A nanobody against a helix and a strand of acylphosphatase

The nanobody in this study covered a patch of a Hyphomicrobiales acylphosphatase made of a helix, the loop after it and a neighboring strand. The helix offered acidic side chains beside exposed leucines, while the strand offered backbone groups for hydrogen bonding.

Target sequence: MTQNGNKQTELFRFSGDVNKPDFLHWICHRANRLGLNGWVREDVSAKSIEVLASGPEELLDAMELGCSLGPITVWVEDVERYPHKSDSPVPNGFNILNPVD

Starting nanobody: QVKLEESGGGLVQAGGSLRLSCAASGRTFSDYFMGWFRQTPGKERELVAAIFRGSGVTHYADSVKGRFTISRDNAKSTVYLQMNSLKPEDTAVYYCAAFKAGGNINYWGPGTQVTVSS

A model of the two together, with the target as the first chain:
């Protein structure tokens, strides 16, 4: 449930034919099952989905692998993953944020 | 370039086991997710199992969870699929794949037939 001292916070960007409401919900459901904190949002102008996720590295790896395959309704063609440094704590839970342009 | 070649397919009785191997030749094997997909005539290829580019983290189709185990040996450039408790529904051509995203498979093997008899 709660994050431990080994947590990492990372940003992911999934590109392709991915801007679908069901993919946002699918990602959110997966993140909650994994116990990750963070958020997912659509980036409309970049034709991509952005994810901030915080948790143990093994669970972040599981998030990347699953989302890279995605549900049958999407076509993930590229994945970027990089560290995210922030002084602000990541909120508990995993939520869908409003789209950005 | 990476070339992939599957082996270990064949005919097996229901309830039996098979172990598939996929040998990779070329550089950068450890930079890819590796996976097994399968296809029956008249249907699209479907994911069976995938494994993260490092080691340890895996993903399985619901239909094979608890029966199949994917693993990789980066030093040998080989990925394995241990298939236990086989069912006739598992009959398919099994393909090894290397990829970084599921909508853009980088390399496919030629496939190996698995046939499970009743």
């Amino acid at each position: 449930m709660t994050q431990n001292g080994n947590k990492q916070t990372e940003l992911f960007r999934f590109s392709g034919d991915v801007n679908k409401p069901d993919f946002l919900h699918w990602i959110c459901h997966r993140a909650n099952r994994l116990g990750l904190n963070g958020w997912v949002r659509e980036d409309v102008s970049a034709k991509s989905i952005e994810v901030l996720a915080s948790g143990p590295e093994e669970l972040l790896d599981a998030m990347e692998l699953g989302c890279s395959l995605g549900p049958i309704t999407v076509w993930v063609e590229d994945v970027e993953r990089y560290p995210h440094k922030s002084d602000s704590p990541v909120p508990n839970g995993f939520n869908i944020l409003n789209p950005v342009d | 370039q990476v070339k992939l070649e599957e082996s270990g397919g064949g005919l097996v009785q229901a309830g039996g086991s098979l172990r598939l191997s996929c040998a990779a030749s070329g550089r950068t094997f450890s930079d890819y997710f590796m996976g097994w997909f399968r296809q029956t005539p008249g249907k699209e290829r479907e994911l069976v199992a995938a494994i993260f580019r490092g080691s340890g983290v895996t993903h399985y189709a619901d239909s094979v969870k608890g029966r199949f185990t994917i693993s990789r040996d980066n030093a040998k450039s080989t990925v394995y699929l241990q298939m236990n408790s086989l069912k006739p529904e598992d009959t398919a051509v099994y393909y090894c794949a290397a990829f970084k995203a599921g909508g853009n498979i980088n390399y496919w093997g030629p496939g190996t037939q698995v046939t499970v008899s009743s």

Positions are numbered sequentially along each chain, not by an antibody scheme. The nanobody's CDR1 and CDR2 loops sat on the target helix around D61, E64 and L65, and CDR3 reached from S68 and L69 to the strand at W75 through D78.

All structures and outcomes here came from computational prediction, and none was measured in an experiment. Each mutant was compared with the reference, the best design up to that point. Mutated positions always belong to the nanobody, and the residues they touch belong to the target.

The first mutant changed R to N at position 53 in CDR2 and G to L at 103 in CDR3. R53 had formed a salt bridge with E64, close to the like-charged R81, and the G103 backbone had hydrogen-bonded to W75 and V76. Predicted affinity decreased sharply, and no reliable pose emerged. Losing the charge pair or crowding the strand could each explain this.

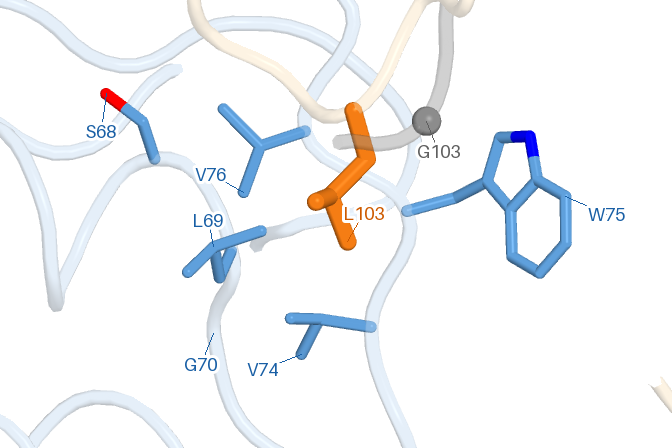
G to L at 103, overlaid on the reference pose near target W75 and V76, with the old side chain gray, the new one orange and the target blue. These views use one predicted model apiece and draw its polar contacts as dashes; the description keeps to bonds found in a majority of the models.

Next came R to A at position 53, G to S at 103 and N to D at 104, where N104 had rested against E77. The calculation strongly disfavored the mutant and could not place it confidently. Alanine cannot form the salt bridge, and an aspartate beside E77 may have added repulsion.

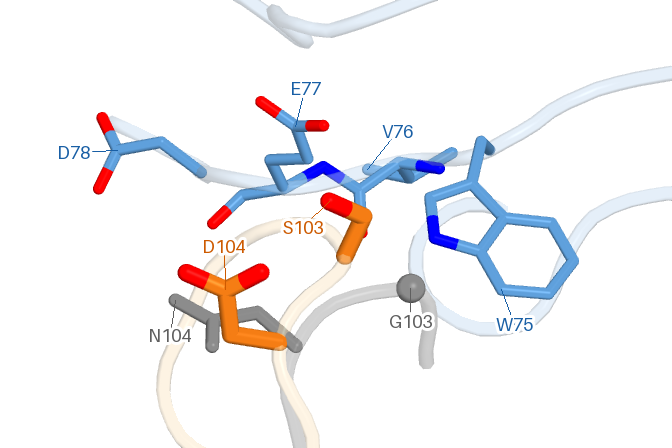
G to S at 103 and N to D at 104, overlaid on the reference pose by target W75 through D78.

Within CDR2, F to Y at position 52 was paired with R to F at 53. F52 had lain against D61 and E64, next to the R53 salt bridge. The predicted effect was strongly negative, with an uncertain pose. The shared loss of R53 in these early mutants suggested that its charge mattered, though it was never changed alone.

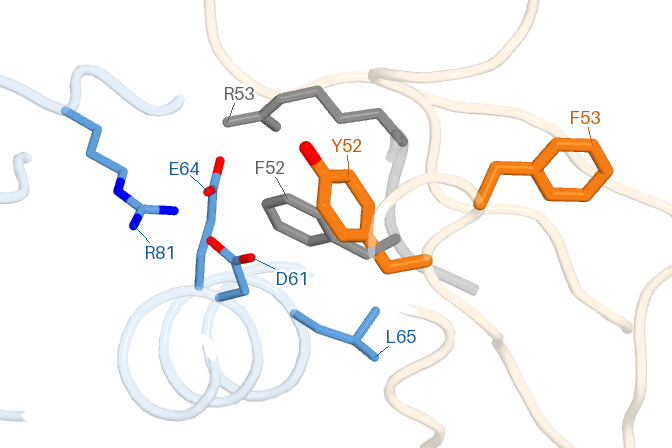
F to Y at 52 and R to F at 53, with target D61, E64, L65 and R81.

Another mutant combined F to H at position 33 in CDR1, F to H at 52 and V to A at 57. F33 had touched E64 and L65, F52 had touched D61 and E64, and V57 had met D61 and A62. Predicted affinity increased, and this became the reference. H33 and A57 kept the old contacts, while H52 added a hydrogen bond to E64 and reached L65. Nanobody A50 also met L65, and S55 hydrogen-bonded to D61. Histidine plausibly suited this acidic helix by combining a flat ring with a hydrogen-bond donor, although no mutation was isolated.

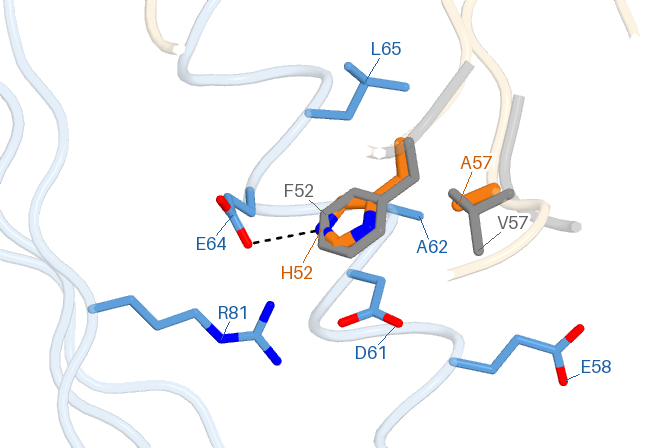
F to H at 52 and V to A at 57, with target D61, A62, E64 and L65.

That design then received A to V at position 50, S to T at 55, F to L at 99 and N to W at 104. The old residues had contacted L65, D61, L69 and E77, respectively. The set was computed to be highly unfavorable and gave no dependable pose. Added bulk or loss of the aromatic ring against L69 may have contributed.

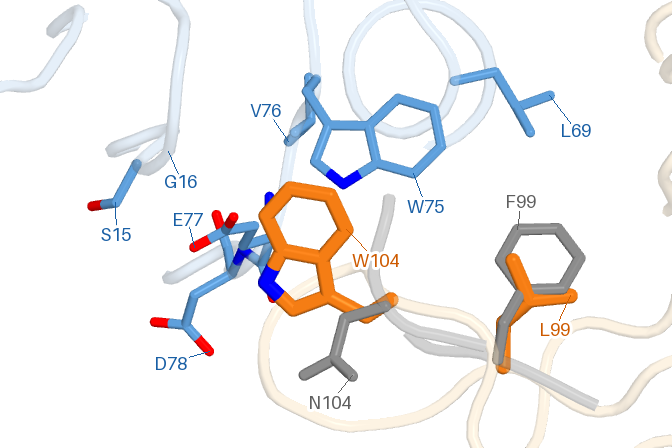
N to W at 104 and F to L at 99, overlaid on the reference pose near target L69 and E77.

In CDR3, A to Y at position 101 accompanied G to I at 102. A101 had sat against V76, E77 and D78, and G102 had shared a backbone hydrogen bond with S68. Predicted affinity fell steeply, and the placement was uncertain. The loop may have been unable to accommodate both larger side chains in this background.

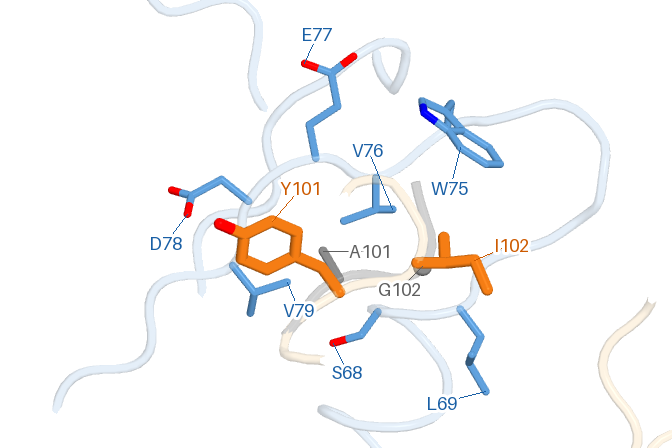
A to Y at 101 and G to I at 102, with target S68, L69 and V76 through D78.

The histidines were replaced next, with H to I at position 33 and H to F at 52. Both had touched E64 and L65, and H52 had hydrogen-bonded to E64. This was strongly disfavored by the calculation. The pose shifted, I33 made no stable contact and F52 retained only D61. Nanobody A50 lost L65, and A57 lost D61. Purely hydrophobic side chains probably offered the acidic helix less than the histidines had.

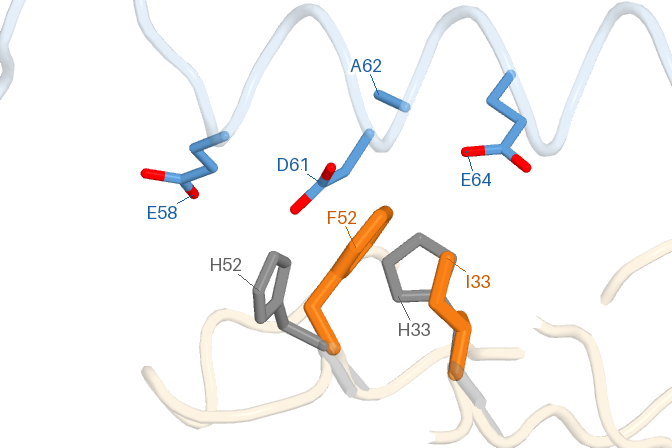
H to F at 52 and H to I at 33 near target D61 and E64, with the old binder overlaid on the new pose.

The following mutant carried I to V at position 51, H to R at 52, T to N at 58 and A to K at 101. I51 and T58 had only grazed L65, whereas H52 had bonded to E64 and A101 had lain on the strand. The predicted effect was large and negative, without a trustworthy pose. Adding positive charge near acidic residues was apparently not enough, perhaps because these long side chains fitted poorly.

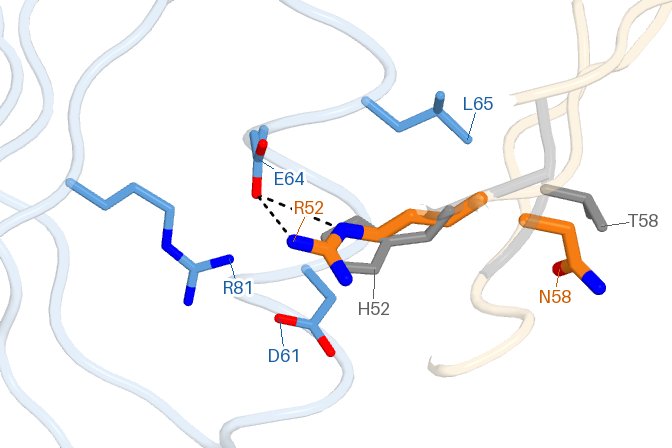
H to R at 52 and T to N at 58, with target D61, E64, L65 and R81.

Mutations in all three CDRs followed: T to S at position 28, G to S at 56, K to R at 100 and G to I at 102. T28 and G56 had lacked stable contacts, K100 had brushed S68 and V79, and G102 had bonded to the S68 backbone. The calculation favored this mutant, making it the reference. S56 hydrogen-bonded to D61, while R100 (through a backbone bond) and nanobody H33 bonded to S68. I102 kept its backbone bond and added packing against L69, and S28 stayed out of contact. These gains seemingly outweighed the loss of the A50 contact with L65 and the S55 and A57 contacts with D61.

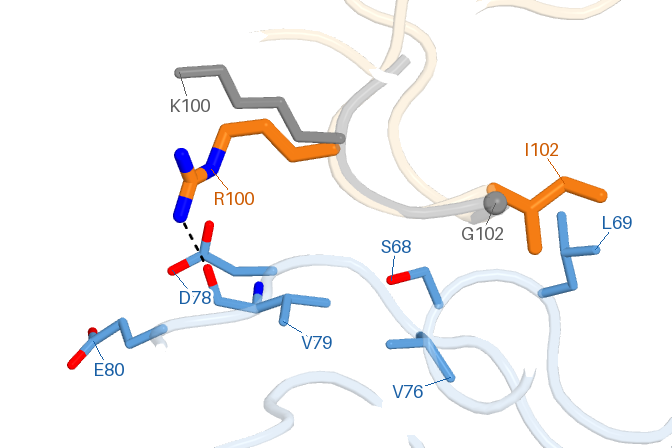
G to I at 102 and K to R at 100, with target S68, L69 and V79.

From there, H to D at position 33 and H to F at 52 were combined with R to K at 100 and I to G at 102. H33, R100 and I102 had all bonded to S68, and H52 to E64. Predicted affinity dropped substantially, and no convincing pose was found. Aspartate near E64 was likely repulsive, and glycine had no side chain to cover L69.

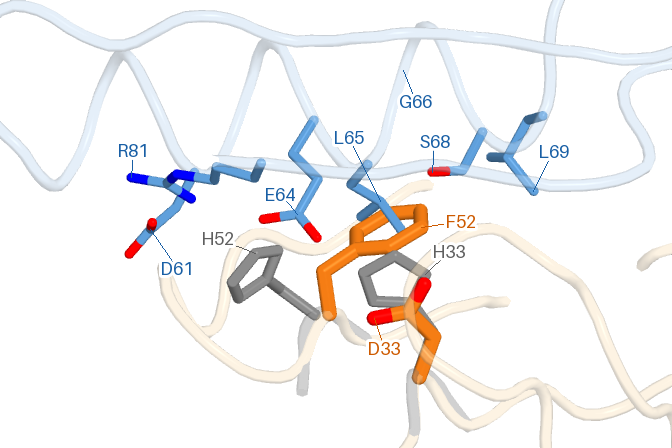
H to F at 52 and H to D at 33, overlaid on the reference pose near target E64, L65 and S68.

Another combination was A to F at position 57, R to Q at 100, A to W at 101 and G to L at 103. A57 had touched A62, R100 had bonded to S68, and A101 and G103 had lined the strand. It was computed to be very unfavorable, leaving the pose unresolved. So much bulk at closely fitting positions may have caused crowding.

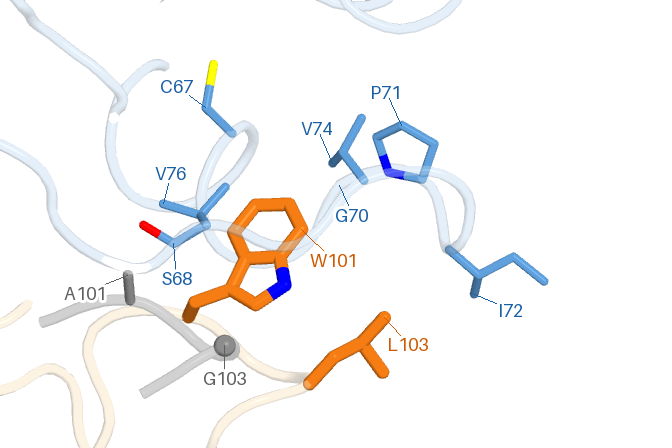
A to W at 101 and G to L at 103, with target S68, P71, V74 and V76.

Next were H to G at position 33, S to Y at 56, A to V at 57 and N to K at 104. H33 and S56 had hydrogen-bonded to S68 and D61, respectively, while A57 had met A62 and N104 had met E77. The predicted effect was strongly negative. G33 and Y56 made no lasting contact, and nanobody R100 lost its bond to S68. V57 touched more of the helix, K104 stayed on E77, S55 regained D61 and A101 reached S68, but these apparently could not replace the lost interactions.

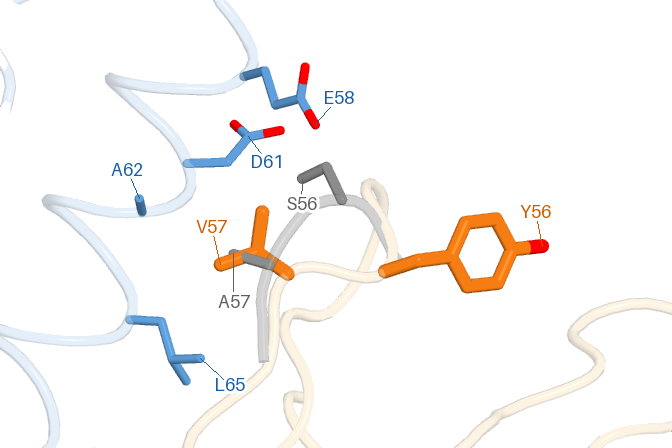
A to V at 57 and S to Y at 56, with target D61, A62 and L65.

T to Y at position 58 was then paired with G to E at 103. T58 had skimmed L65, and G103 had made backbone bonds with W75 and V76. Predicted affinity decreased greatly. Y58 remained peripheral, while E103 leaned on W75 without those bonds. Nanobody A101 lost D78, though A57 regained D61. Disrupted pairing with the strand was the likelier cause.

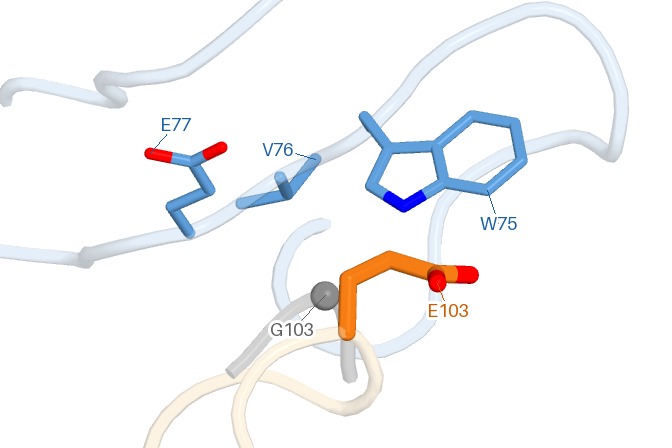
G to E at 103, with target W75, V76 and E77.

A further mutant brought T to S at position 58, F to Y at 99, R to L at 100 and I to V at 102. T58 had lightly touched L65, F99 and I102 had covered L69, and R100 and I102 had bonded to S68. The calculation disfavored it by a wide margin. S58, Y99 and V102 preserved the old contacts, but L100 and nanobody H33 made no hydrogen bond to S68. Weaker anchoring on that serine may explain the drop.

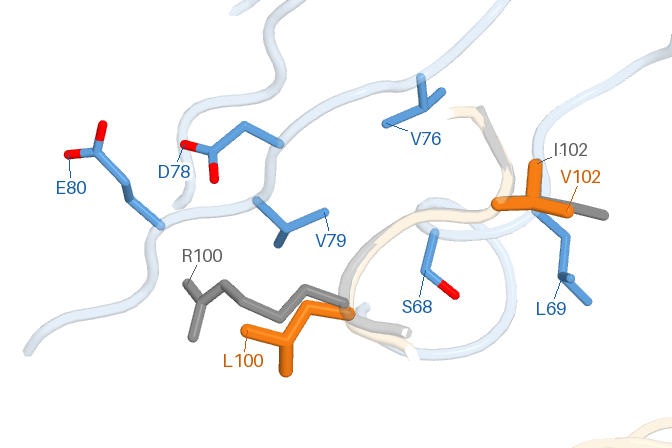
I to V at 102 and R to L at 100, with target S68, L69 and V79.

H to L at position 52, S to G at 56, I to L at 102 and G to V at 103 were tested together. The old residues had hydrogen-bonded to E64, D61, S68 and the strand, respectively. The result was computed to be highly unfavorable, with no well-defined pose. L52 and G56 could not supply side-chain hydrogen bonds to the helix, a plausible part of the cost.

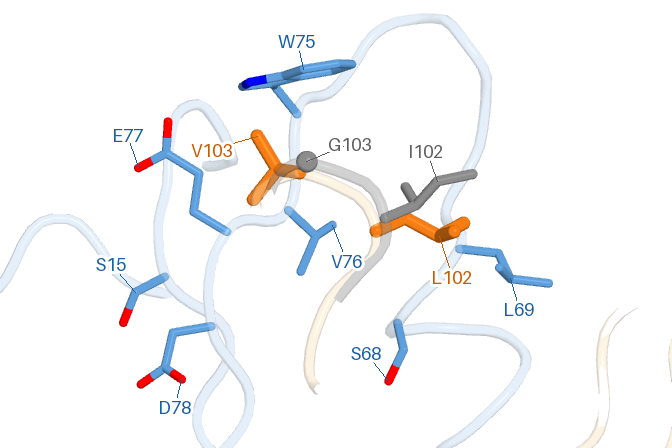
I to L at 102 and G to V at 103, overlaid on the reference pose near target S68, L69, W75 and V76.

S to G at position 55 came with A to Y at 101. S55 no longer had a stable contact, and A101 had rested on V76, E77 and D78. Predicted affinity increased, giving a new reference. G55 made no steady contact, but Y101 settled against F23, S68, G70, P71, V74 and V76 and hydrogen-bonded to the G70 and P71 backbone. Nanobody N104 now met W75 and bonded to the V76 backbone, while G103 lost its strand bonds and framework L47 left L69. Tyrosine probably suited this site by pairing a nonpolar ring with a hydroxyl. Y101 and I102 had been disfavored together earlier, so their effect seemed to depend on the surrounding sequence, in a way the contacts did not explain.

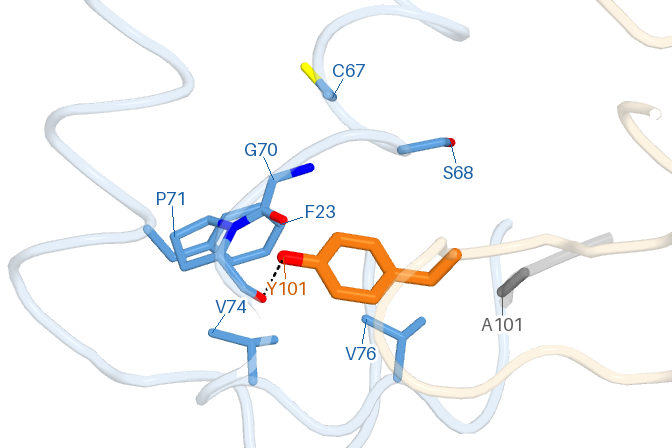
A to Y at 101, with target F23, G70, P71, V74 and V76.

This mutant was the best overall, with a confidently modelled interface and a predicted affinity far above that of the starting design.

Final nanobody: QVKLEESGGGLVQAGGSLRLSCAASGRSFSDYHMGWFRQTPGKERELVAAIHRGGSATHYADSVKGRFTISRDNAKSTVYLQMNSLKPEDTAVYYCAAFRYIGNINYWGPGTQVTVSS

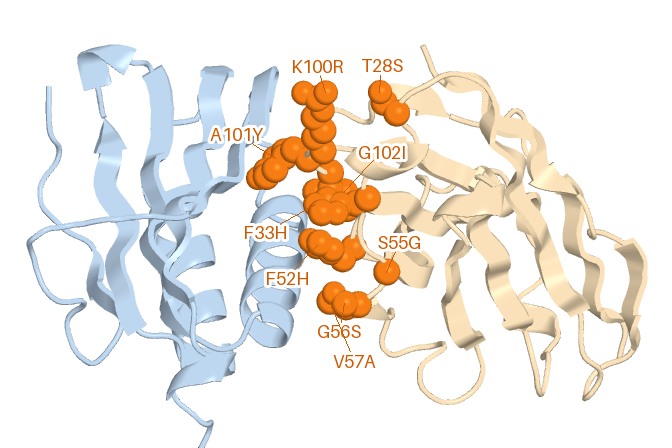
The final complex, with the target pale blue, the nanobody pale orange and side chains that differ from the start as orange spheres.

On the target's helix, the predictions favored polar partners: nanobody H33 bonding to S68, H52 and R53 engaging E64, and a small S56 bonding to D61. In CDR3, they favored R100 at S68, hydrophobic F99 and I102 over L69, Y101 in the site between F23, P71 and V76, and N104 against the strand.

They disfavored mutants that replaced the histidines, removed R53 or R100, put acids near the target's acids, or gave G103 a side chain. Since mutations always came in groups, these are preferences for combinations, and a residue disfavored in one background may still fit another.